# Residue replacements in a nanobody directed at a DUF2322 protein

The target is a DUF2322 family protein from Acidithiobacillaceae: MTYQQGTTMSTTTLPNIDHVCKLLLYGGPLAQLQGELVKQPDQEISVAVLYQLALRHGVISPTAAREGLALLAAAGPAGDAGRAILERVLAEGDFLAVRVTR

The starting binder is a nanobody: ELQLVESGGGLVQAGGSLTVSCAASGFTVSTNTVGWSRQAPGKERELVAAIYSGGATNYADTVKGRFTISRDNAKNTLYLQMNSLKPEDTAMYYCAKFELKGYTIYFYWGQGTQVTVSG

The predicted pose of the binder on its target:
Amino acid sequence: MTYQQGTTMSTTTLPNIDHVCKLLLYGGPLAQLQGELVKQPDQEISVAVLYQLALRHGVISPTAAREGLALLAAAGPAGDAGRAILERVLAEGDFLAVRVTR
Amino acid sequence: ELQLVESGGGLVQAGGSLTVSCAASGFTVSTNTVGWSRQAPGKERELVAAIYSGGATNYADTVKGRFTISRDNAKNTLYLQMNSLKPEDTAMYYCAKFELKGYTIYFYWGQGTQVTVSG
């Protein structure tokens, strides 16, 4: 693989989500269920990205959300559900805990 | 061979406008997800704007309403029009291509063009 001088490449490999049915998202002062992200054929990448953020960061913080938005840019419209969740994290400054269901 | 070359950066006063450009080769801008990221000294690189192959766009909250991403498919060139610039917009601006293959995301970046907002 050949690149012109000055062009940089980096990669991120998303986790396997075969075992995932959906992600449950908990936040707020009482750790309330705030939403969910269901694995559907057109949303697999959103699920994989948010799952990775939880694995890497423990919770989805604003810092994690910024990382996730960059990853979701590659997904196009398939990233819309994940993007909406992460944009809310950035706007509110709140943290989301993630629970995986099978 | 994939290449991304940014240009158009410079010094501008707060409240001013500037357009940066990215000449792309080795791939077709209109059939890929492309965008702009920026990095200020001592800060993390952040996504600023993206445009998908279908034409849909996405913007960071900090630039919504002030920045516009666009492309010229005949010239295979990506643009970022920046209006109402603020000192916190000072950063190196990188043209980016985003590619998903299976479960691996590939990021390609040019060398960047410096935008400095004074005042």
């Amino acid at each position: 693989m050949t690149y012109q001088q000055g062009t940089t490449m980096s990669t991120t490999t998303l986790p396997n989500i075969d075992h995932v049915c959906k992600l449950l998202l908990y936040g707020g002062p009482l750790a309330q269920l705030q939403g969910e992200l269901v694995k559907q054929p057109d949303q697999e990448i959103s699920v994989a990205v948010l799952y990775q953020l939880a694995l890497r960061h423990g919770v989805i913080s604003p810092t994690a959300a910024r990382e996730g938005l960059a990853l979701l840019a590659a997904a196009g419209p398939a990233g819309d559900a994940g993007r909406a969740i992460l944009e809310r994290v950035l706007a509110e400054g709140d943290f989301l805990a993630v629970r995986v269901t099978r | 061979e994939l290449q991304l070359v940014e240009s158009g950066g410079g010094l501008v006063q707060a409240g001013g406008s500037l357009t940066v450009s990215c000449a792309a080769s080795g791939f077709t801008v209109s059939t890929n997800t492309v965008g702009w990221s920026r990095q200020a000294p001592g800060k993390e690189r952040e996504l600023v704007a993206a445009i998908y192959s279908g034409g849909a766009t996405n913007y960071a909250d900090t630039v919504k309403g002030r920045f516009t991403i666009s492309r010229d498919n005949a010239k295979n060139t990506l643009y970022l029009q920046m209006n109402s610039l603020k000192p916190e917009d000072t950063a190196m601006y990188y043209c980016a291509k985003f590619e998903l293959k299976g479960y691996t995301i590939y990021f390609y970046w040019g060398q960047g063009t410096q935008v400095t907002v004074s005042g």

The site combines an extended strand, target Thr8 to Thr13, with a helical surface bearing nonpolar residues such as Leu71 and Ala74 and, further along, the charged Asp80, Arg83 and Glu87. The binder's CDR3 loop pairs with the strand through backbone hydrogen bonds, while CDR2 faces the charged region. Residues are numbered sequentially along each chain, not by an antibody scheme.

All structures and effects are computational predictions, untested by experiment. Each mutant is made from, and compared with, the best design so far, called the working design.

## 1. Tyr52 to Leu

Binder Tyr52, in CDR2, rests against target Gly76 and Pro77 and hydrogen-bonds to Arg83. With Leu here, the binder is predicted to bind about as strongly, and Tyr stays. Leu loses the hydrogen bond and touches target Ala73 and Gly76, so new nonpolar contact may offset the loss.

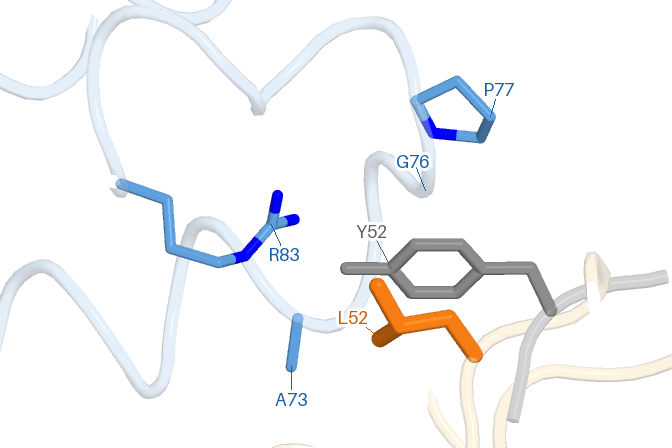
Tyr52 to Leu, with the old side chain gray, the new one orange, and target Ala73, Gly76, Pro77 and Arg83 blue. Throughout, dashed lines are the polar contacts of just the one model drawn; the text goes by what most predictions agree on, which may be fewer bonds.

## 2. Ala56 to Arg and Tyr108 to Trp

Binder Ala56, in CDR2, has no lasting target contact, while Tyr108, in CDR3, lies against target Met9. The predicted result is improved binding, and both replacements enter the working design. Arg56 meets target Pro77 and forms a salt bridge with Asp80, despite the like charge of Arg83 nearby. The larger Trp108 covers target Thr7 as well as Met9. Either replacement could account for the gain.

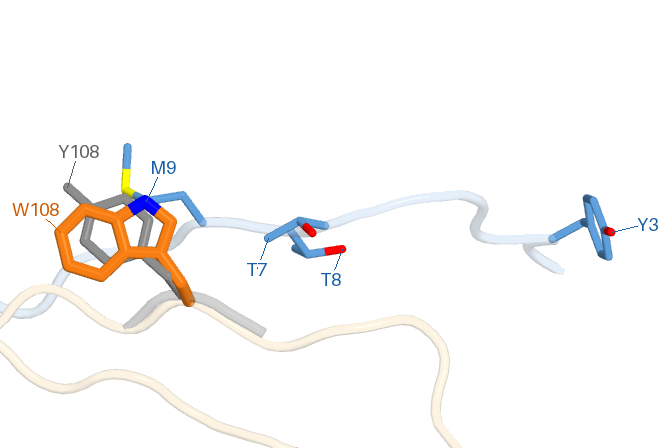
Tyr108 to Trp, beside target Tyr3, Thr7, Thr8 and Met9.

## 3. Lys101 to Val

Binder Lys101 lies in CDR3 but does not consistently reach the target. The Val mutant is expected to bind about as tightly as the working design and is set aside. Val makes no regular contact either, which probably explains why removing the charge matters little.

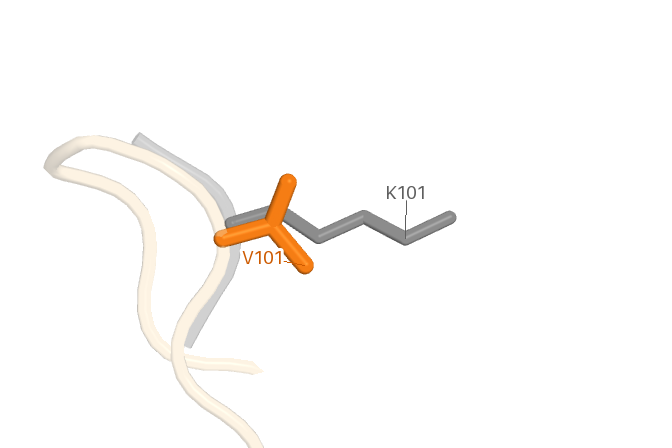
Lys101 to Val, with no target residue near enough to draw.

## 4. Thr104 to Pro

Binder Thr104, in CDR3, touches target Thr11 and hydrogen-bonds to Thr13. With Pro in its place, the binder is predicted to bind far less strongly, so Thr stays. The mutant cannot be placed reliably on the target. Proline lacks the hydroxyl and constrains the backbone, which plausibly disturbs strand pairing.

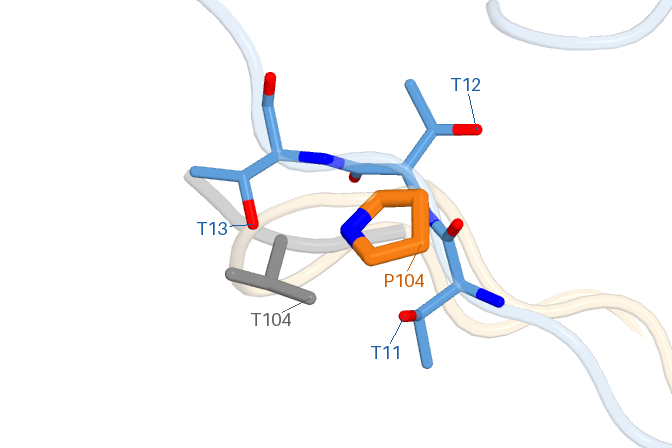
Thr104 to Pro, laid onto the earlier pose beside target Thr11, Thr12 and Thr13.

## 5. Ile105 to Pro and Tyr106 to Asn

Binder Ile105 pairs its backbone with target Thr12 and nestles among Leu14, Leu71 and Ala74, while binder Tyr106 touches target Thr11. The computed outcome is far poorer binding, and neither replacement is kept. No dependable binding geometry emerges. Proline has no amide hydrogen to donate to a neighbouring strand and Asn removes an aromatic surface, so both may contribute.

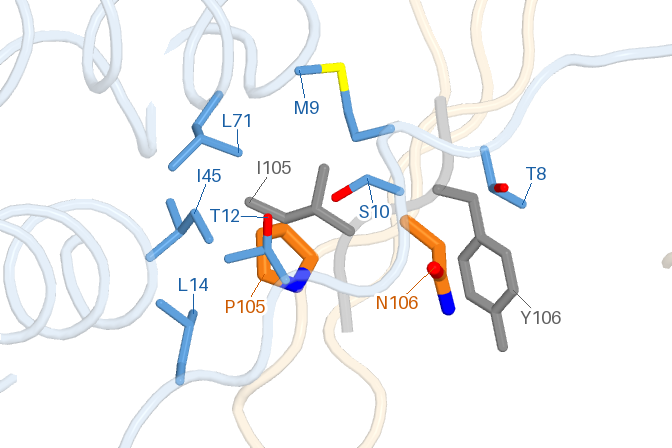
Ile105 to Pro and Tyr106 to Asn, near target Ser10, Thr12, Leu14 and Leu71.

## 6. Phe98 to Leu

Binder Phe98, in CDR3, covers target Ala73 and Ala74. The Leu mutant is predicted to bind about as tightly as the working design, which retains Phe. Leu reaches both alanines, and binder Leu47 gains contact with target Ala70, so the smaller side chain seems adequate in this setting.

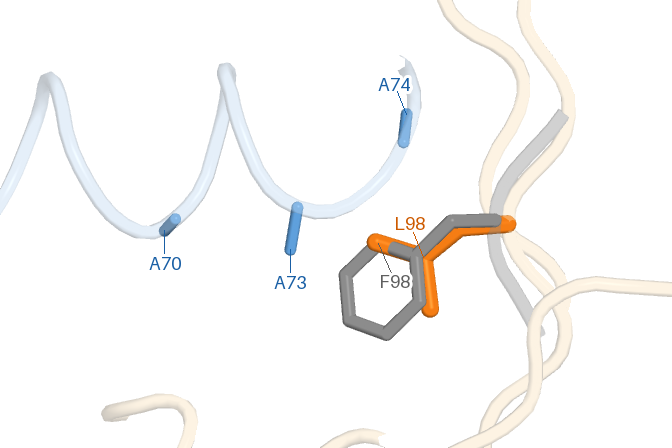
Phe98 to Leu, against target Ala70, Ala73 and Ala74.

## 7. Tyr59 to Phe

Binder Tyr59, in CDR2, only grazes target Glu87. With Phe here, the binder is expected to bind about as strongly, and Tyr remains. The contact stays marginal, suggesting that the hydroxyl contributes little.

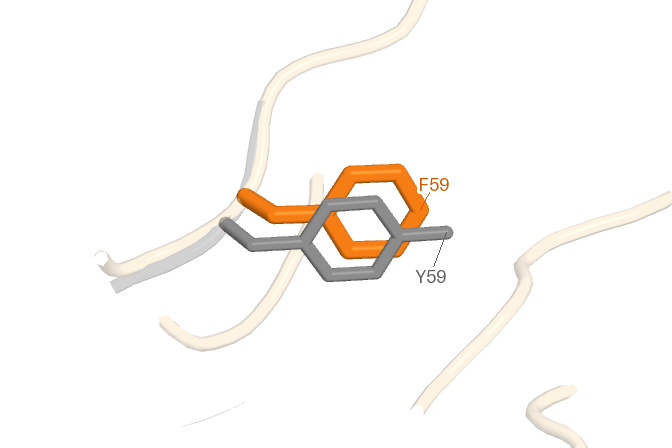
Tyr59 to Phe, with no target residue near enough to draw.

## 8. Asn58 to Gln and Trp108 to Met

Binder Asn58, in CDR2, leans on target Arg83, and binder Trp108 spans target Thr7 and Met9. The prediction is far poorer binding, and the pair is dropped. The longer Gln only brushes target Leu69 and Arg83, while Met108 keeps target Met9 but loses Thr7. Looser packing at either position may be responsible.

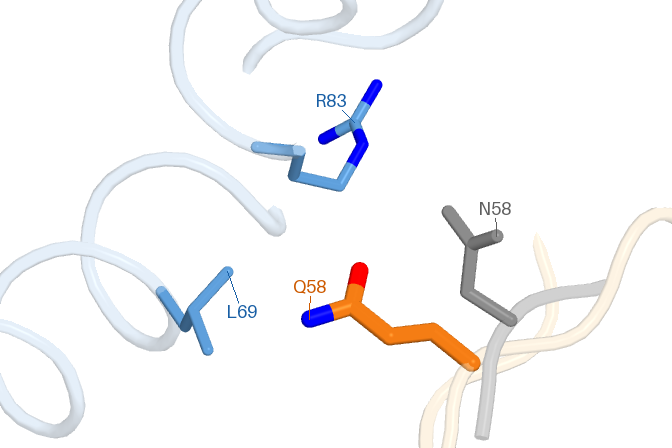
Asn58 to Gln, beside target Leu69 and Arg83.

## 9. Tyr103 to His

Binder Tyr103, in CDR3, pairs its backbone with target Leu14, touches Leu14, Ile17 and Ala48, and hydrogen-bonds to target Glu44. The His mutant is predicted to bind more tightly and becomes the working design. His keeps only the backbone bond, so local contacts do not explain the gain. Hydrogen bonds appear from binder Glu44 to target Thr63 and from binder Gln111 to target Gly6, perhaps because the nanobody settles differently.

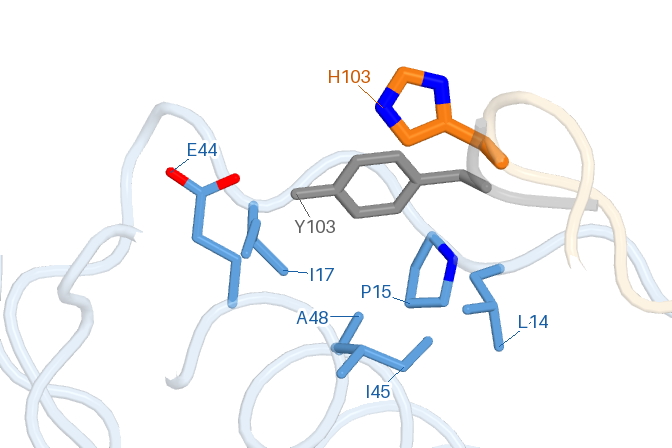
Tyr103 to His, near target Leu14, Ile17, Glu44 and Ala48.

## 10. Phe98 to Leu, with His103 present

Binder Phe98 still lies over target Ala73 and Ala74. If Leu replaces it now, the binder is predicted to bind less strongly, so Phe stays. Leu touches the same two residues, leaving the loss unexplained by contacts. A previously neutral replacement can evidently depend on the rest of the loop.

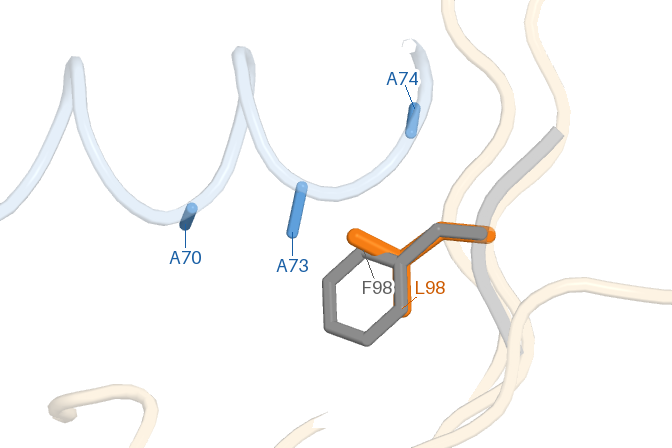
Phe98 to Leu, beside target Ala70, Ala73 and Ala74.

## 11. Ile105 to Ser and Trp108 to Tyr

Binder Ile105 sits among target Leu14, Leu71 and Ala74, and binder Trp108 covers target Thr7 and Met9. The modelled result is far poorer binding, and both replacements are discarded. The complex has no reliable arrangement. Since the starting binder accommodates Tyr108, the likelier cause is the small, polar Ser in a nonpolar pocket, although it is not tested alone.

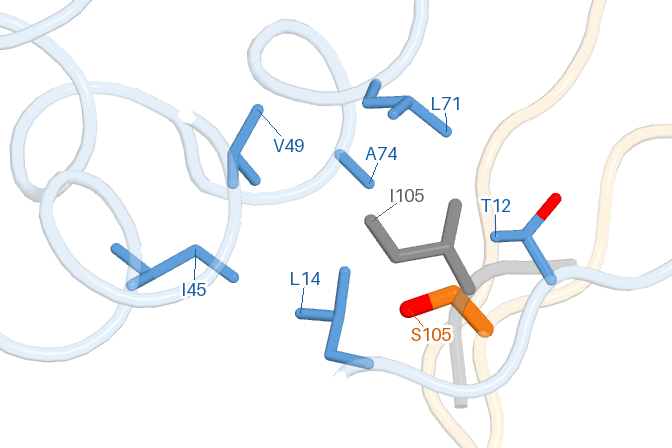
Ile105 to Ser, laid onto the earlier pose among target Thr12, Leu14, Leu71 and Ala74.

## 12. Arg56 to Trp

Binder Arg56 touches target Pro77 and forms a salt bridge with Asp80, close to Arg83. The Trp mutant is expected to bind about as tightly as the working design, so Arg remains. Trp lies across target Gly76, Pro77 and Arg83. Broader packing and relief of charge repulsion may balance the lost salt bridge.

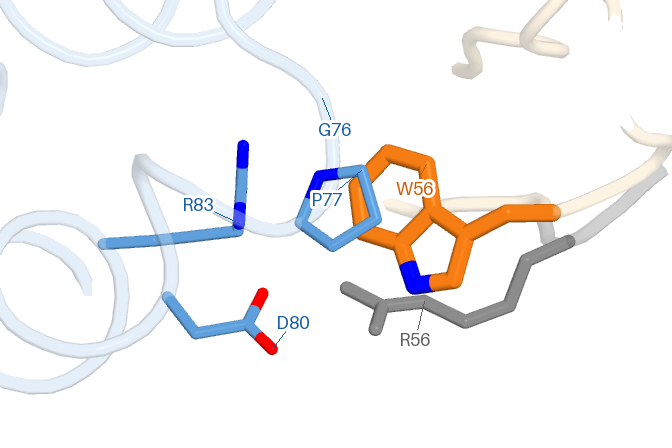
Arg56 to Trp, near target Gly76, Pro77, Asp80 and Arg83.

## 13. Phe107 to Leu

Binder Phe107, in CDR3, pairs its backbone with target Ser10 and sets its ring against Ala70 and Leu71. With Leu here, the binder is predicted to bind more strongly, and the replacement is carried forward. Leu keeps the backbone bond but loses both helix contacts. The contacts do not explain the gain, though less bulk may ease the fit between strand and helix.

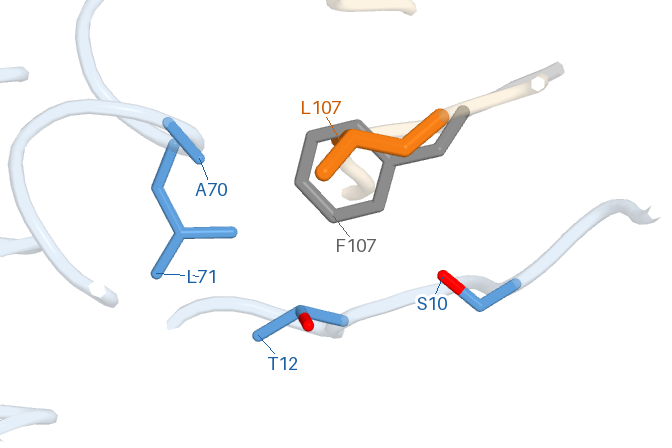
Phe107 to Leu, among target Ser10, Thr12, Ala70 and Leu71.

## 14. Thr33 to Leu

Binder Thr33, in CDR1, makes only glancing contact with target Ala73. The computed outcome for Leu is far poorer binding, and Thr is retained. Leu reaches target Ala74, but binder Glu44 loses its hydrogen bond to target Thr63, and binder Phe98 leaves target Ala70. The larger side chain may push the nanobody out of position.

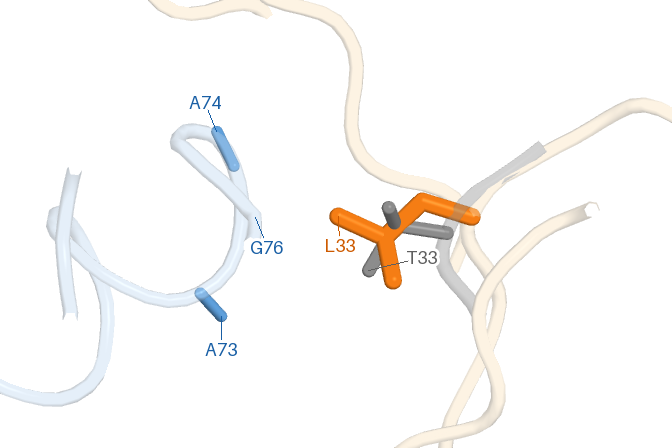
Thr33 to Leu, beside target Ala73, Ala74 and Gly76.

## 15. Phe98 to Leu, with Leu107 present

Binder Phe98 now spans target Ala70, Ala73 and Ala74. The Leu mutant is predicted to bind less tightly than the working design and is not kept. Leu loses Ala73. The broad ring may suit these small helix residues better once His103 is present, although mutant 10 fares worse without losing that contact.

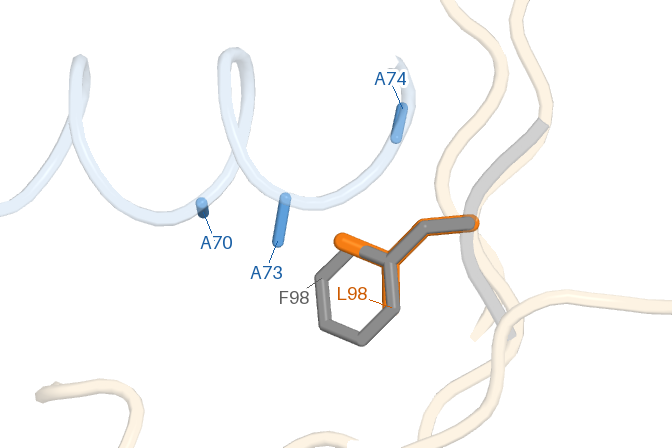
Phe98 to Leu, facing target Ala70, Ala73 and Ala74.

## 16. Leu107 to Ser and Trp108 to Leu

Binder Leu107 pairs with target Ser10, and binder Trp108 rests on target Thr7 and Met9. The prediction is poorer binding, so the working design stands. These contacts survive, and Leu108 adds target Tyr3, but binder Phe98, Thr104 and Trp109 lose packing against target Ala70, Thr11 and Thr8, respectively. The surrounding interface seems to loosen, through either replacement or both.

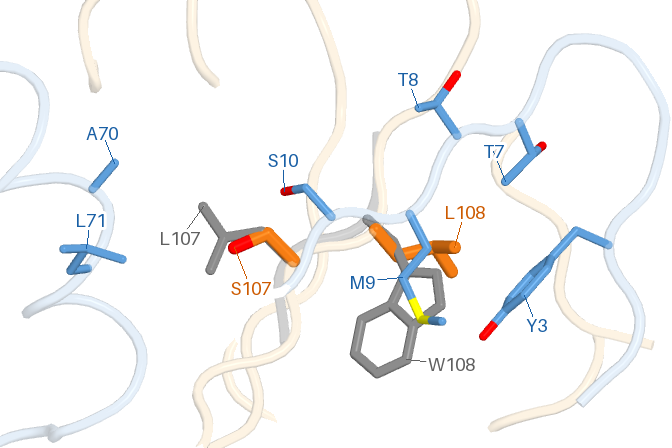
Leu107 to Ser and Trp108 to Leu, near target Tyr3, Thr7, Met9 and Ser10.

## 17. Leu107 to Ile

Binder Leu107 holds target Ser10 through its backbone alone. With Ile instead, the binder is expected to bind about as strongly, and Leu stays. Ile keeps that bond and reaches target Ala70, possibly offsetting packing lost by binder Thr104 and Trp109 along the strand.

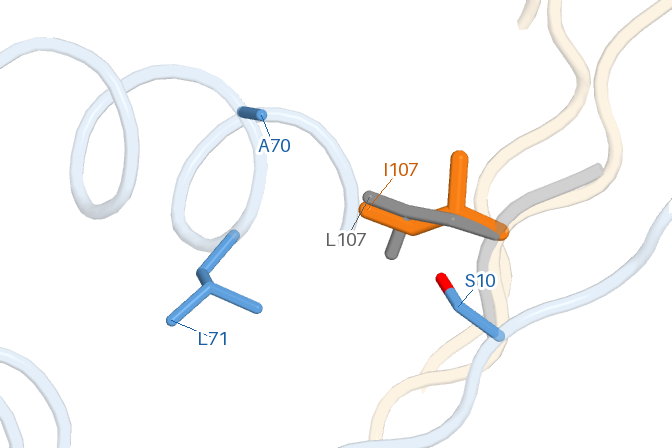
Leu107 to Ile, beside target Ser10, Ala70 and Leu71.

## 18. His103 to Thr

Binder His103 forms a backbone hydrogen bond with target Leu14. Predicted binding is essentially unaffected by Thr, and His is retained. Thr makes the same bond, suggesting that either of these polar side chains, both smaller than Tyr, can support the pairing.

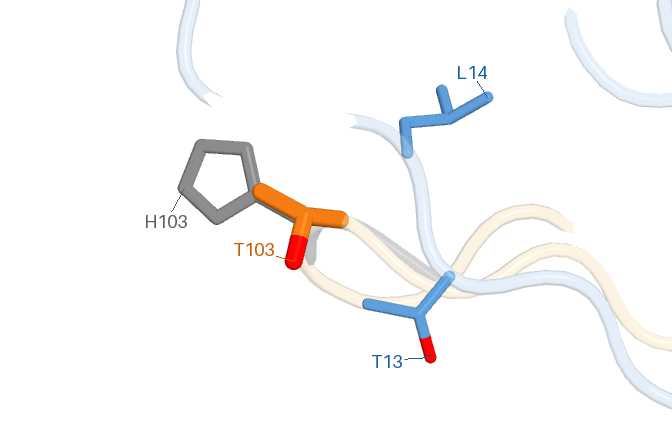
His103 to Thr, beside target Thr13 and Leu14.

## 19. Asn58 to His

Binder Asn58 lies against target Arg83. The His mutant is predicted to bind about as tightly as the working design and is not adopted. His preserves that contact and adds a hydrogen bond to target Glu87, which may bring little because it replaces bonds to water.

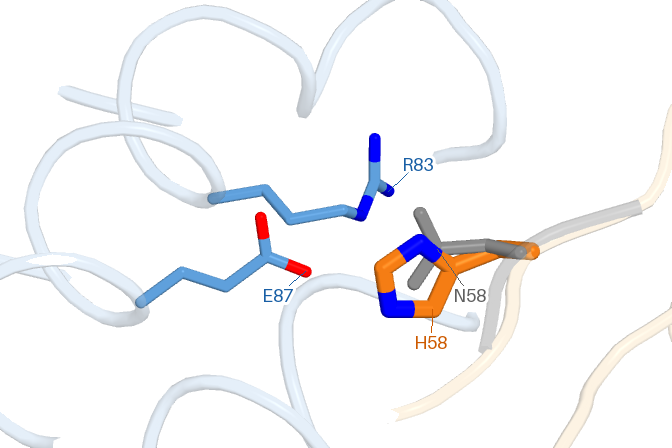
Asn58 to His, near target Arg83 and Glu87.

## The final design and what the target favors

The best design overall is: ELQLVESGGGLVQAGGSLTVSCAASGFTVSTNTVGWSRQAPGKERELVAAIYSGGRTNYADTVKGRFTISRDNAKNTLYLQMNSLKPEDTAMYYCAKFELKGHTIYLWWGQGTQVTVSG

It carries Ala56 to Arg, Tyr103 to His, Phe107 to Leu and Tyr108 to Trp. Its interface is confidently modelled, and it is predicted to bind far better than the starting nanobody.

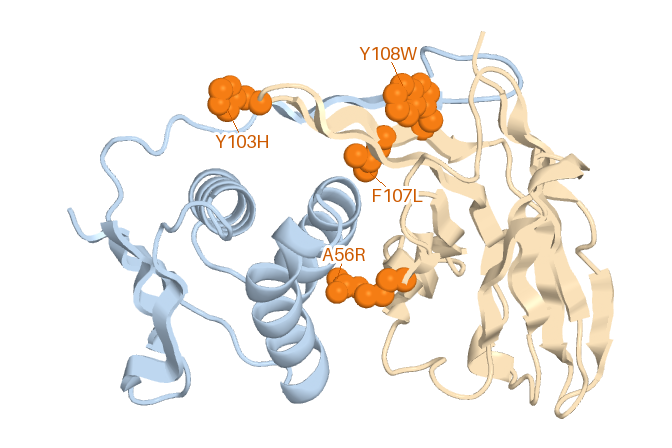
The final complex, with the target pale blue, the binder pale orange and the replaced side chains as orange spheres.

The predictions favor a CDR3 that extends the target's strand, with binder residues 103, 105, 107 and the adjoining 109 pairing with target Leu14, Thr12, Ser10 and Thr8. Along this stretch of the binder they favor His or Thr at 103, hydrogen-bonding Thr at 104, nonpolar Ile at 105, and Leu or Ile over Phe at 107. Trp appears suitable at 108, although the evidence for 105 and 108 comes only from paired replacements.

Against the helical surface, the predictions favor binder Phe98 over the target's alanines, a compact Thr33, and Asn or His at 58 to meet target Arg83. Binder position 56 accepts Arg or Trp, and 52, 59 and 101 tolerate the replacements tried. The largest predicted losses argue against proline in the paired strand, added bulk at 33 and, less certainly, a small polar residue at 105, as well as the combination of Gln58 with Met108.